User: The target is the regulatory protein RecX from Collinsella.

Target sequence: MSDIASAAVFFPEKAAVYQSSFQQVKPTSRLVLTLMDGSERTFRVPMRVGRILQADLDALPQSASEAVDYIDSLQRRVAFSYLVDVLSRRDHSTKEIQDKLKGQGFSPSSIESAVEKARQSRYLDDARFASYFVDERVRRGWGRIKIEQELQRRGVDPAEIPGYPEEFFDEQSDVERAAALLARKSIPENKPFEKLVRHLMSKGFSYSIARDAVQQRLCRDS

Starting nanobody, numbered sequentially along its chain: QVQLQESGGGLVQAGGSLRVSCAASGRRLVLYVMAWFRQAPGKEREFLAAMSLAGFARYGDSVRGRFTISRDYAKNSVDLQLDGLRPEDTAVYYCAADDDGPLGLPSGDYQYWGQGTQVTVSS

Co-folded model of the target and the binder:
């Protein structure tokens, strides 16, 4: 008979929590079930889930299989609550949310459940996230290549953005944006063409856009 | 099923502080989204604060920086610390709870409500 004889929650030491905060990996708590036959089952759960379990251990079913289901259900509820809290502060990509939930120690199944629920409720929408991201980064002076690299790191394929790239970029306006960045920069005394092109490419502009903008800058001042 | 009871209301001078508490019988509040609202005579119920199941706190704009929501696990209560009180804060203060609903959002419908506690701020 797989009934539970006892249950306890263990939290990590303060030193371990402090170290994990610097590395952005949150330590987890442990729920230990001791079964009637003396065997043990251990579950790693997020700290908040552990707090809830510790505060209400009497809510655990006596059956081990039902207790596992209860723990899984609780993780799904808390994961979704965490997701909504994070999204209430700003929009996120699906990958950003998955990474945050994983960093909190949520199980893969609870993460999948929370993300699916969030998509159905429109709390997550990668096309919406990406459209705002592109507009905001263009205003900050980023070139298209850097923007696309950052979108890919955040799990978004630029090809899936409505109206991309034509509604966000065109060659003439990109040259004008790059030239505006150069207008505030002094012309280097040594190898000015090469250095200015490298500068613009470091901002994410293509070589052809950077070349054209630098040619305009250097021709005007010659 | 949970029954909620507020306490800690009373008369206080402007600029003073009070702590109102929401306690439950029969159920642990740790599994609930908890919120505080208030209602002055002739006015609509106003959202003050909420604490999500994940432990995040949210505040209404009129009270941000002055009110603080917290859980007391030992007392099975959720408290609202009221600082910098003004005569405009005079109202009946209600706690609310939900185990499936609004995720701590200001406009959510809460399933369980307390009876309220009167807070009166004199000028």
């Amino acid at each position: 008979m797989s009934d539970i004889a006892s249950a306890a929650v263990f939290f990590p030491e303060k030193a371990a929590v402090y170290q994990s905060s610097f590395q952005q990996v949150k330590p987890t708590s442990r729920l230990v079930l001791t079964l009637m036959d003396g065997s043990e089952r251990t579950f790693r759960v997020p700290m908040r889930v552990g707090r809830i379990l510790q505060a209400d251990l009497d809510a655990l079913p006596q059956s081990a299989s039902e207790a596992v289901d209860y723990i899984d259900s609780l993780q799904r509820r808390v994961a979704f609550s965490y997701l909504v809290d994070v999204l209430s502060r700003r929009d996120h990509s699906t990958k950003e949310i998955q990474d945050k939930l994983k960093g909190q120690g949520f199980s893969p199944s609870s993460i999948e459940s929370a993300v699916e629920k969030a998509r159905q409720s429109r709390y997550l929408d990668d096309a919406r996230f990406a459209s705002y991201f592109v507009d905001e980064r263009v205003r900050r002076g980023w070139g298209r290549i850097k923007i696309e690299q950052e979108l890919q790191r955040r799990g978004v394929d630029p090809a899936e953005i409505p109206g991309y790239p034509e509604e966000f970029f065109d060659e003439q306006s990109d040259v004008e944006r790059a030239a505006a960045l150069l207008a505030r920069k002094s012309i280097p005394e040594n190898k000015p063409f090469e250095k200015l092109v490298r500068h613009l490419m470091s901002k994410g502009f293509s070589y052809s856009i950077a070349r054209d903008a630098v040619q305009q800058r250097l021709c005007r001042d010659s | 099923q949970v029954q909620l009871q507020e306490s800690g209301g009373g008369l206080v001078q402007a600029g003073g502080s009070l702590r109102v508490s929401c306690a439950a019988s029969g159920r642990r509040l740790v599994l609930y989204v908890m919120a505080w609202f208030r209602q002055a005579p002739g006015k609509e119920r106003e959202f003050l604060a909420a604490m999500s199941l994940a432990g995040f706190a949210r505040y209404g704009d009129s009270v941000r920086g002055r009110f603080t929501i917290s859980r007391d696990y030992a007392k099975n209560s959720v408290d609202l610390q009221l600082d910098g009180l003004r005569p405009e804060d005079t109202a009946v203060y209600y706690c609310a709870a939900d185990d499936d609903g609004p995720l701590g959002l200001p406009s959510g419908d809460y399933q369980y409500w307390g009876q309220g506690t009167q807070v009166t701020v004199s000028s």

Expert: The structures and binding changes discussed here are all computed predictions, and none is confirmed by measurement.

User: The binder's R58, in CDR2, forms a salt bridge with target D85 and a hydrogen bond to S88. Might R58L be expected to bind more poorly?

Expert: Yes, far poorer binding is expected, and the mutant has no reliable pose. Leucine cannot hydrogen-bond, so it probably leaves those polar target groups without a partner.

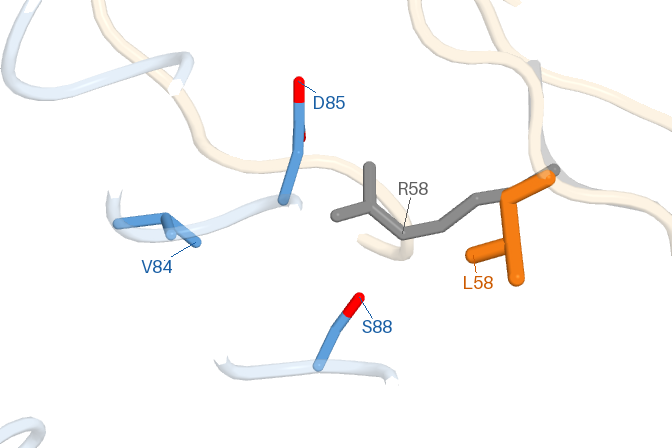
R58L near target V84, D85 and S88, with the old side chain gray, the new one orange and target residues blue. Throughout, dashed lines are the polar contacts of just the one model drawn; the text counts only contacts that most of the models share.

User: In CDR3, D99 has a backbone hydrogen bond with target R77, and L103 rests on target F80 and V84. Would D99Y with L103D be a gain or a loss?

Expert: A large predicted loss, with no dependable placement. A charge against that hydrophobic patch could be costly, but either mutation may be responsible.

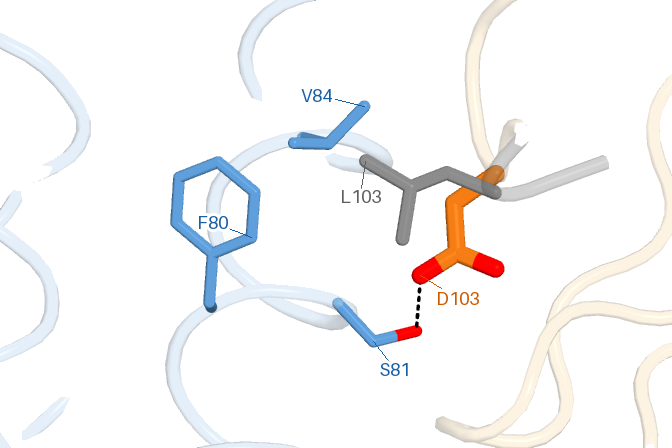
L103D beside target F80, S81 and V84.

User: CDR2's L53 nestles against target I52, R77 and V78, with backbone hydrogen bonds to R48 and S81. Is L53E bad news for binding?

Expert: Yes, the prediction is very bad news, and the pose becomes uncertain. Despite the nearby arginines, this spot probably needs hydrophobic bulk that glutamate cannot supply.

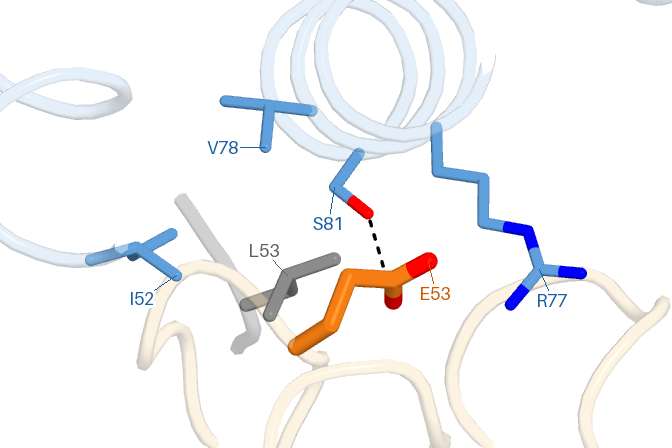
L53E among target I52, R77, V78 and S81.

User: Back to R58, the partner of target D85 and S88. True or false: R58Y would cost some binding.

Expert: False; it is predicted to gain binding and becomes the reference. Y58 hydrogen-bonds to both residues and lies against D85, though binder L53 loses its bond to target S81. Polar bonding with good packing apparently matters more here than positive charge.

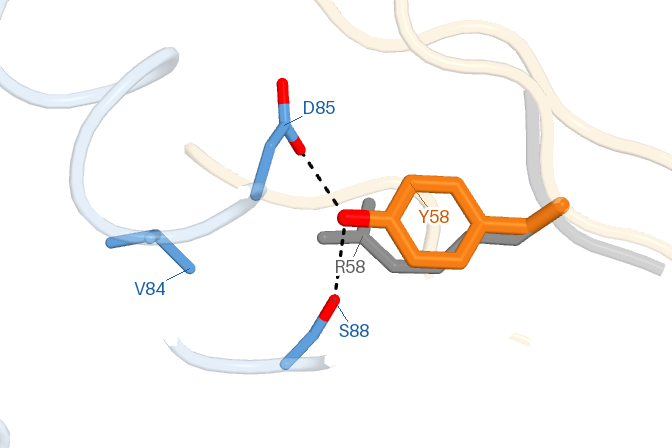
R58Y with target V84, D85 and S88.

User: F56, also in CDR2, leans on target Y82 and D85. Does F56S compromise binding relative to the reference?

Expert: No, it roughly matches it in the prediction, so the reference stands. S56 gives up Y82 but touches and hydrogen-bonds to D85, while binder P102 picks up target V84. These gains may offset the missing ring.

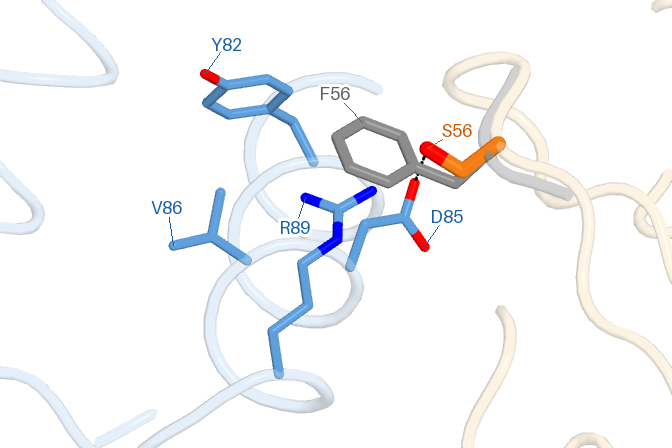
F56S near target Y82, D85, V86 and R89.

User: G55 grazes target R48, next to F56 on target Y82 and D85. Might G55D with F56N bind more poorly?

Expert: Yes, poorer binding is expected. D55 only brushes target R48 and R51, and N56 keeps just D85. Binder L53 regains its bond to target S81, and binder D100 forms a salt bridge with K117, but binder V30 and P102 lose target A55 and F80. That lost packing may outweigh the polar gains, though neither mutation can be singled out.

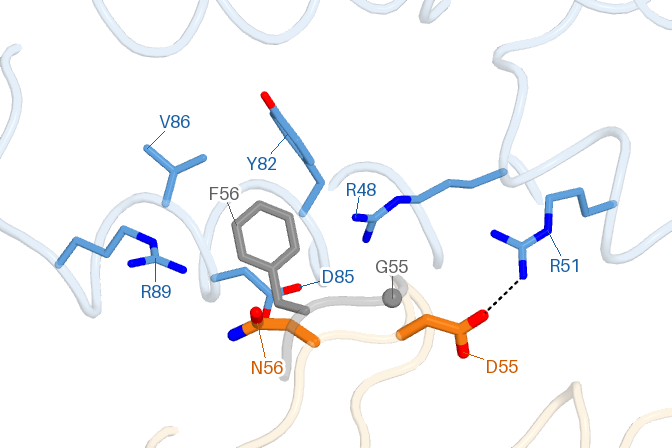
G55D and F56N with target R48, R51, Y82, D85, V86 and R89.

User: Would F56Y, at that same Y82 and D85 contact, be a gain or a loss together with L105G? CDR3's L105 has no lasting target contact.

Expert: A predicted loss. Y56 keeps only D85, and G105 stays clear of the target. Binder L53 recovers its bond to S81, but binder V30, P102 and L103 come off target A55, F80 and V84. Glycine might loosen CDR3, although the tyrosine could equally be at fault.

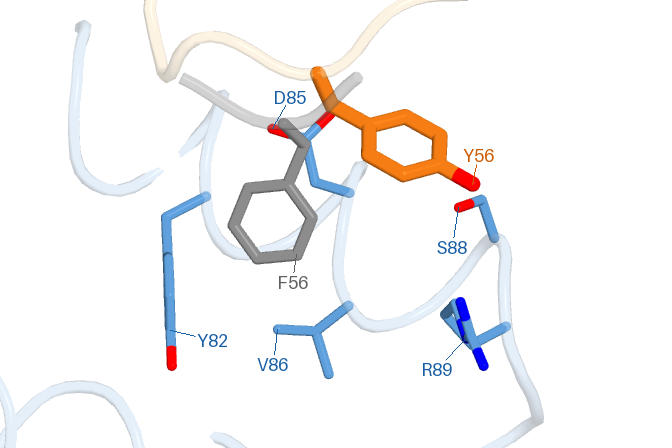
F56Y near target Y82, D85, V86, S88 and R89.

User: Y58 hydrogen-bonds to target D85 and S88, while D99 now hardly reaches target R77. Is Y58W with D99S bad news?

Expert: Yes, binding is predicted to weaken. W58 still bonds to D85 but merely rests on S88. S99 makes a backbone hydrogen bond with R77, binder L53 regains S81, and binder L103 shifts from target V84 to F80. The missing S88 bond is a plausible cause, but the paired mutations leave that open.

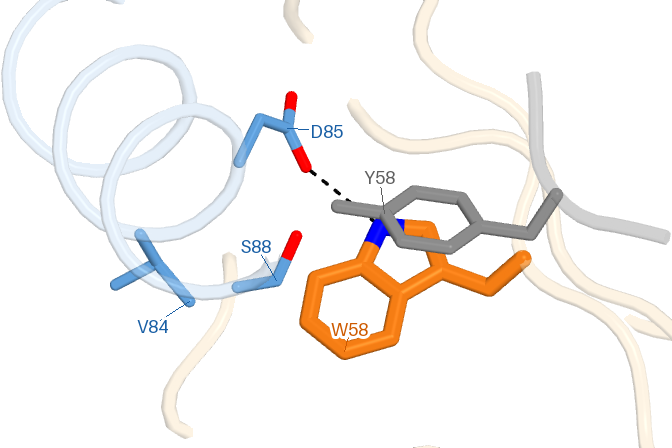
Y58W beside target V84, D85 and S88.

User: L53 sits against target I52, R77 and V78. True or false: L53H would cost some binding.

Expert: True, a great deal is predicted to be lost, and no convincing pose emerges. Histidine is flat and polar, probably a poor substitute for leucine's branched hydrocarbon.

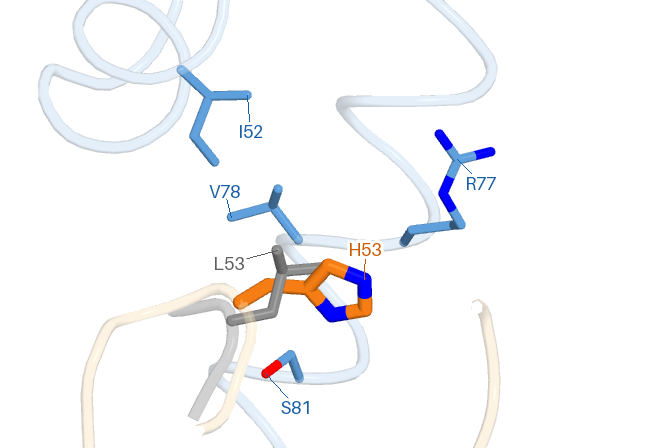
L53H among target I52, R77, V78 and S81.

User: CDR2's A54 fits against target S81 and Y82, with a backbone hydrogen bond to S81, and L103 touches target V84. Does A54D with L103Y compromise binding?

Expert: Yes, severely in the prediction, leaving no trustworthy pose. Aspartate may crowd alanine's close fit against the helix, or tyrosine may be too bulky at 103.

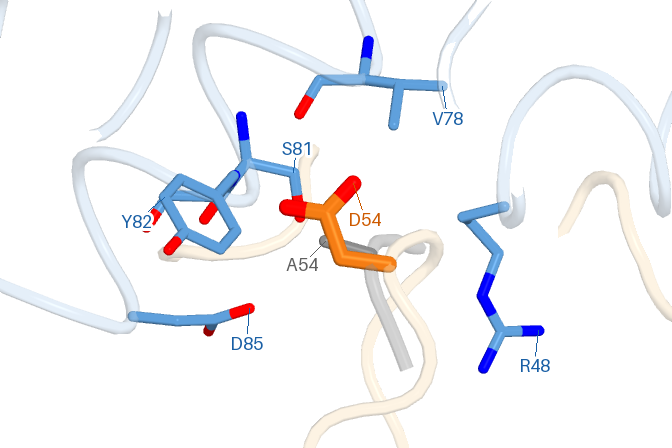
A54D laid onto the reference pose, with target R48, V78, S81, Y82 and D85.

User: In CDR1, R28 hydrogen-bonds to the backbone of target A55, and both touches and forms a salt bridge with target D56. Might R28K bind more poorly?

Expert: No; it should bind better, and it is the new reference. K28 keeps only the packing on D56, so the contacts do not explain the gain.

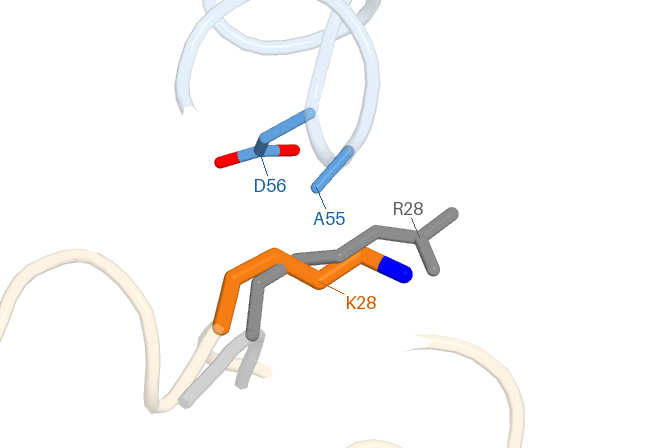
R28K near target A55 and D56.

User: D99 still only skims target R77. Would D99E be a gain or a loss?

Expert: Neither one; predicted binding is about level, and the reference keeps D99. E99 makes a backbone hydrogen bond with R77, and binder L103 reaches target Y123. The charge is unchanged, and these additions seem to count for little here.

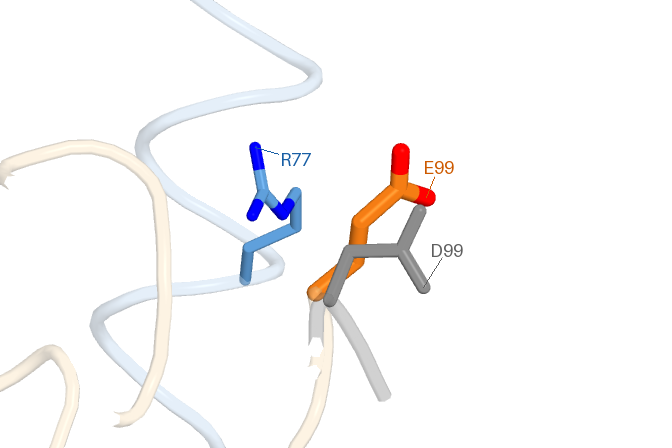
D99E beside target R77.

User: L53 contacts target I52, R77 and V78 and has backbone hydrogen bonds to R48 and S81. Is L53A bad news?

Expert: Yes, predicted binding drops sharply, with no credible pose. Alanine is nonpolar but short. Together with glutamate and histidine, it suggests that this site needs both leucine's size and its hydrophobicity.

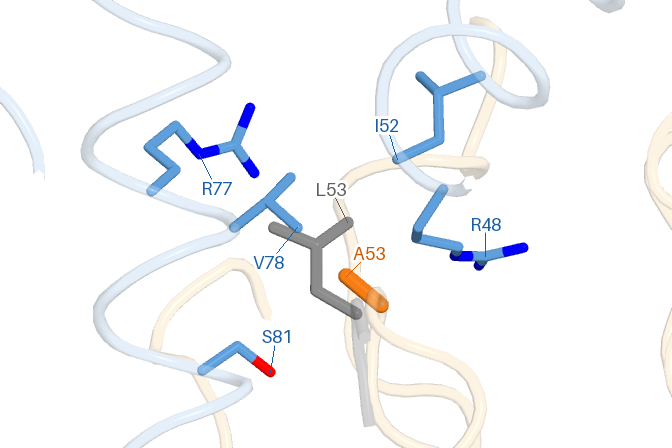
L53A laid onto the reference pose, with target R48, I52, R77, V78 and S81.

User: CDR1's V33 makes no stable target contact, and CDR3's P102 lies on target F80 and V84. True or false: V33N with P102F would cost some binding.

Expert: False; a gain is predicted, and both mutations enter the reference. N33 just brushes target S81, and F102 just brushes target Y123. Such light contacts do not account for the improvement, and neither mutation can take the credit alone.

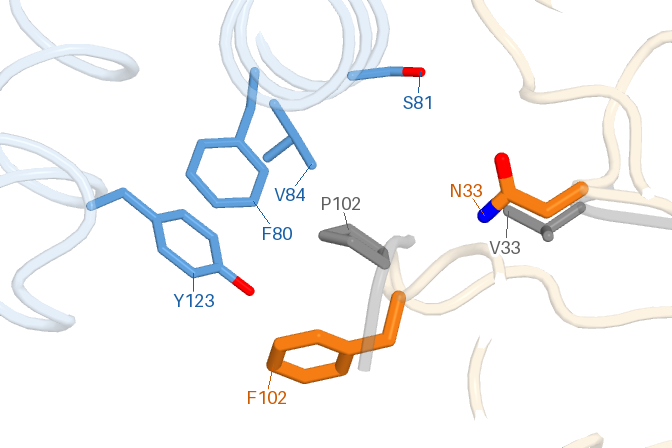
V33N and P102F with target F80, S81, V84 and Y123.

User: F56 rests on target Y82 and D85, and D99 now has its backbone hydrogen bond with target R77. Does combining F56S and D99E compromise binding?

Expert: No, it's a predicted improvement, and both are carried forward. S56 touches and hydrogen-bonds to D85, E99 keeps the R77 bond, and binder L53 gains a backbone hydrogen bond to target S81. Serine may let CDR2 settle against the helix. Each mutation was neutral alone in an earlier reference, so the gain may depend on the pairing or on the mutations adopted since.

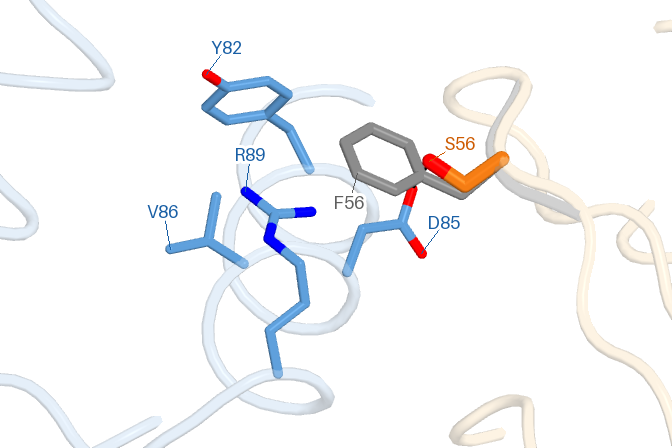
F56S with target Y82, D85, V86 and R89.

User: G104 and P106, in CDR3, have no persistent contact with the target. Might G104L with P106L bind more poorly?

Expert: No; binding should be similar, and the reference is unchanged. Neither leucine engages the target steadily, which probably explains the lack of effect.

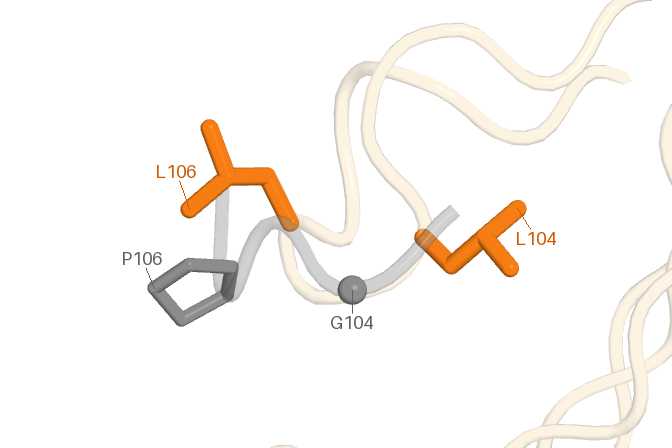
G104L and P106L, with no target residue close enough to draw.

User: Which design comes out best overall?

Expert: The one carrying R28K, V33N, F56S, Y58 from R58Y, D99E and P102F. It has a confidently modelled interface and is predicted to bind far better than the starting nanobody.

Its sequence is: QVQLQESGGGLVQAGGSLRVSCAASGRKLVLYNMAWFRQAPGKEREFLAAMSLAGSAYYGDSVRGRFTISRDYAKNSVDLQLDGLRPEDTAVYYCAADEDGFLGLPSGDYQYWGQGTQVTVSS

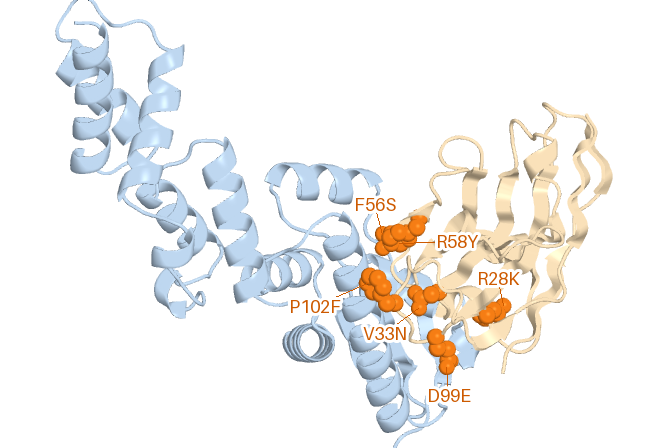
The final complex, with the target pale blue, the binder pale orange and side chains that differ from the start as orange spheres.

User: What does this target want from a binder?

Expert: The predictions favor an interface centered on CDR2. Binder position 53 wants leucine against target I52, R77 and V78, with small A54 beside it on S81 and Y82. Target D85 suits hydrogen-bonding partners, here S52, S56 and Y58. Tyrosine is the best residue tried at 58, where it also bonds to target S88, while serine at 56 helps only in combination.

Around that center, the favored design has K28 on target D56, V30 on I52 and A55, and framework Y73 hydrogen-bonded to R48. Binder L31 and E99 make backbone hydrogen bonds with target R77, and F102, adopted together with N33, ends up against target V84 and Y123.

The predictions argue against charged, polar or shortened side chains at 53, and against one that cannot hydrogen-bond at 58. Aspartate at 54 and aspartate or tyrosine at 103 are also suspect, though they appear only in paired mutants. Added hydrophobic bulk at 104 and 106, away from the target, offers no predicted benefit.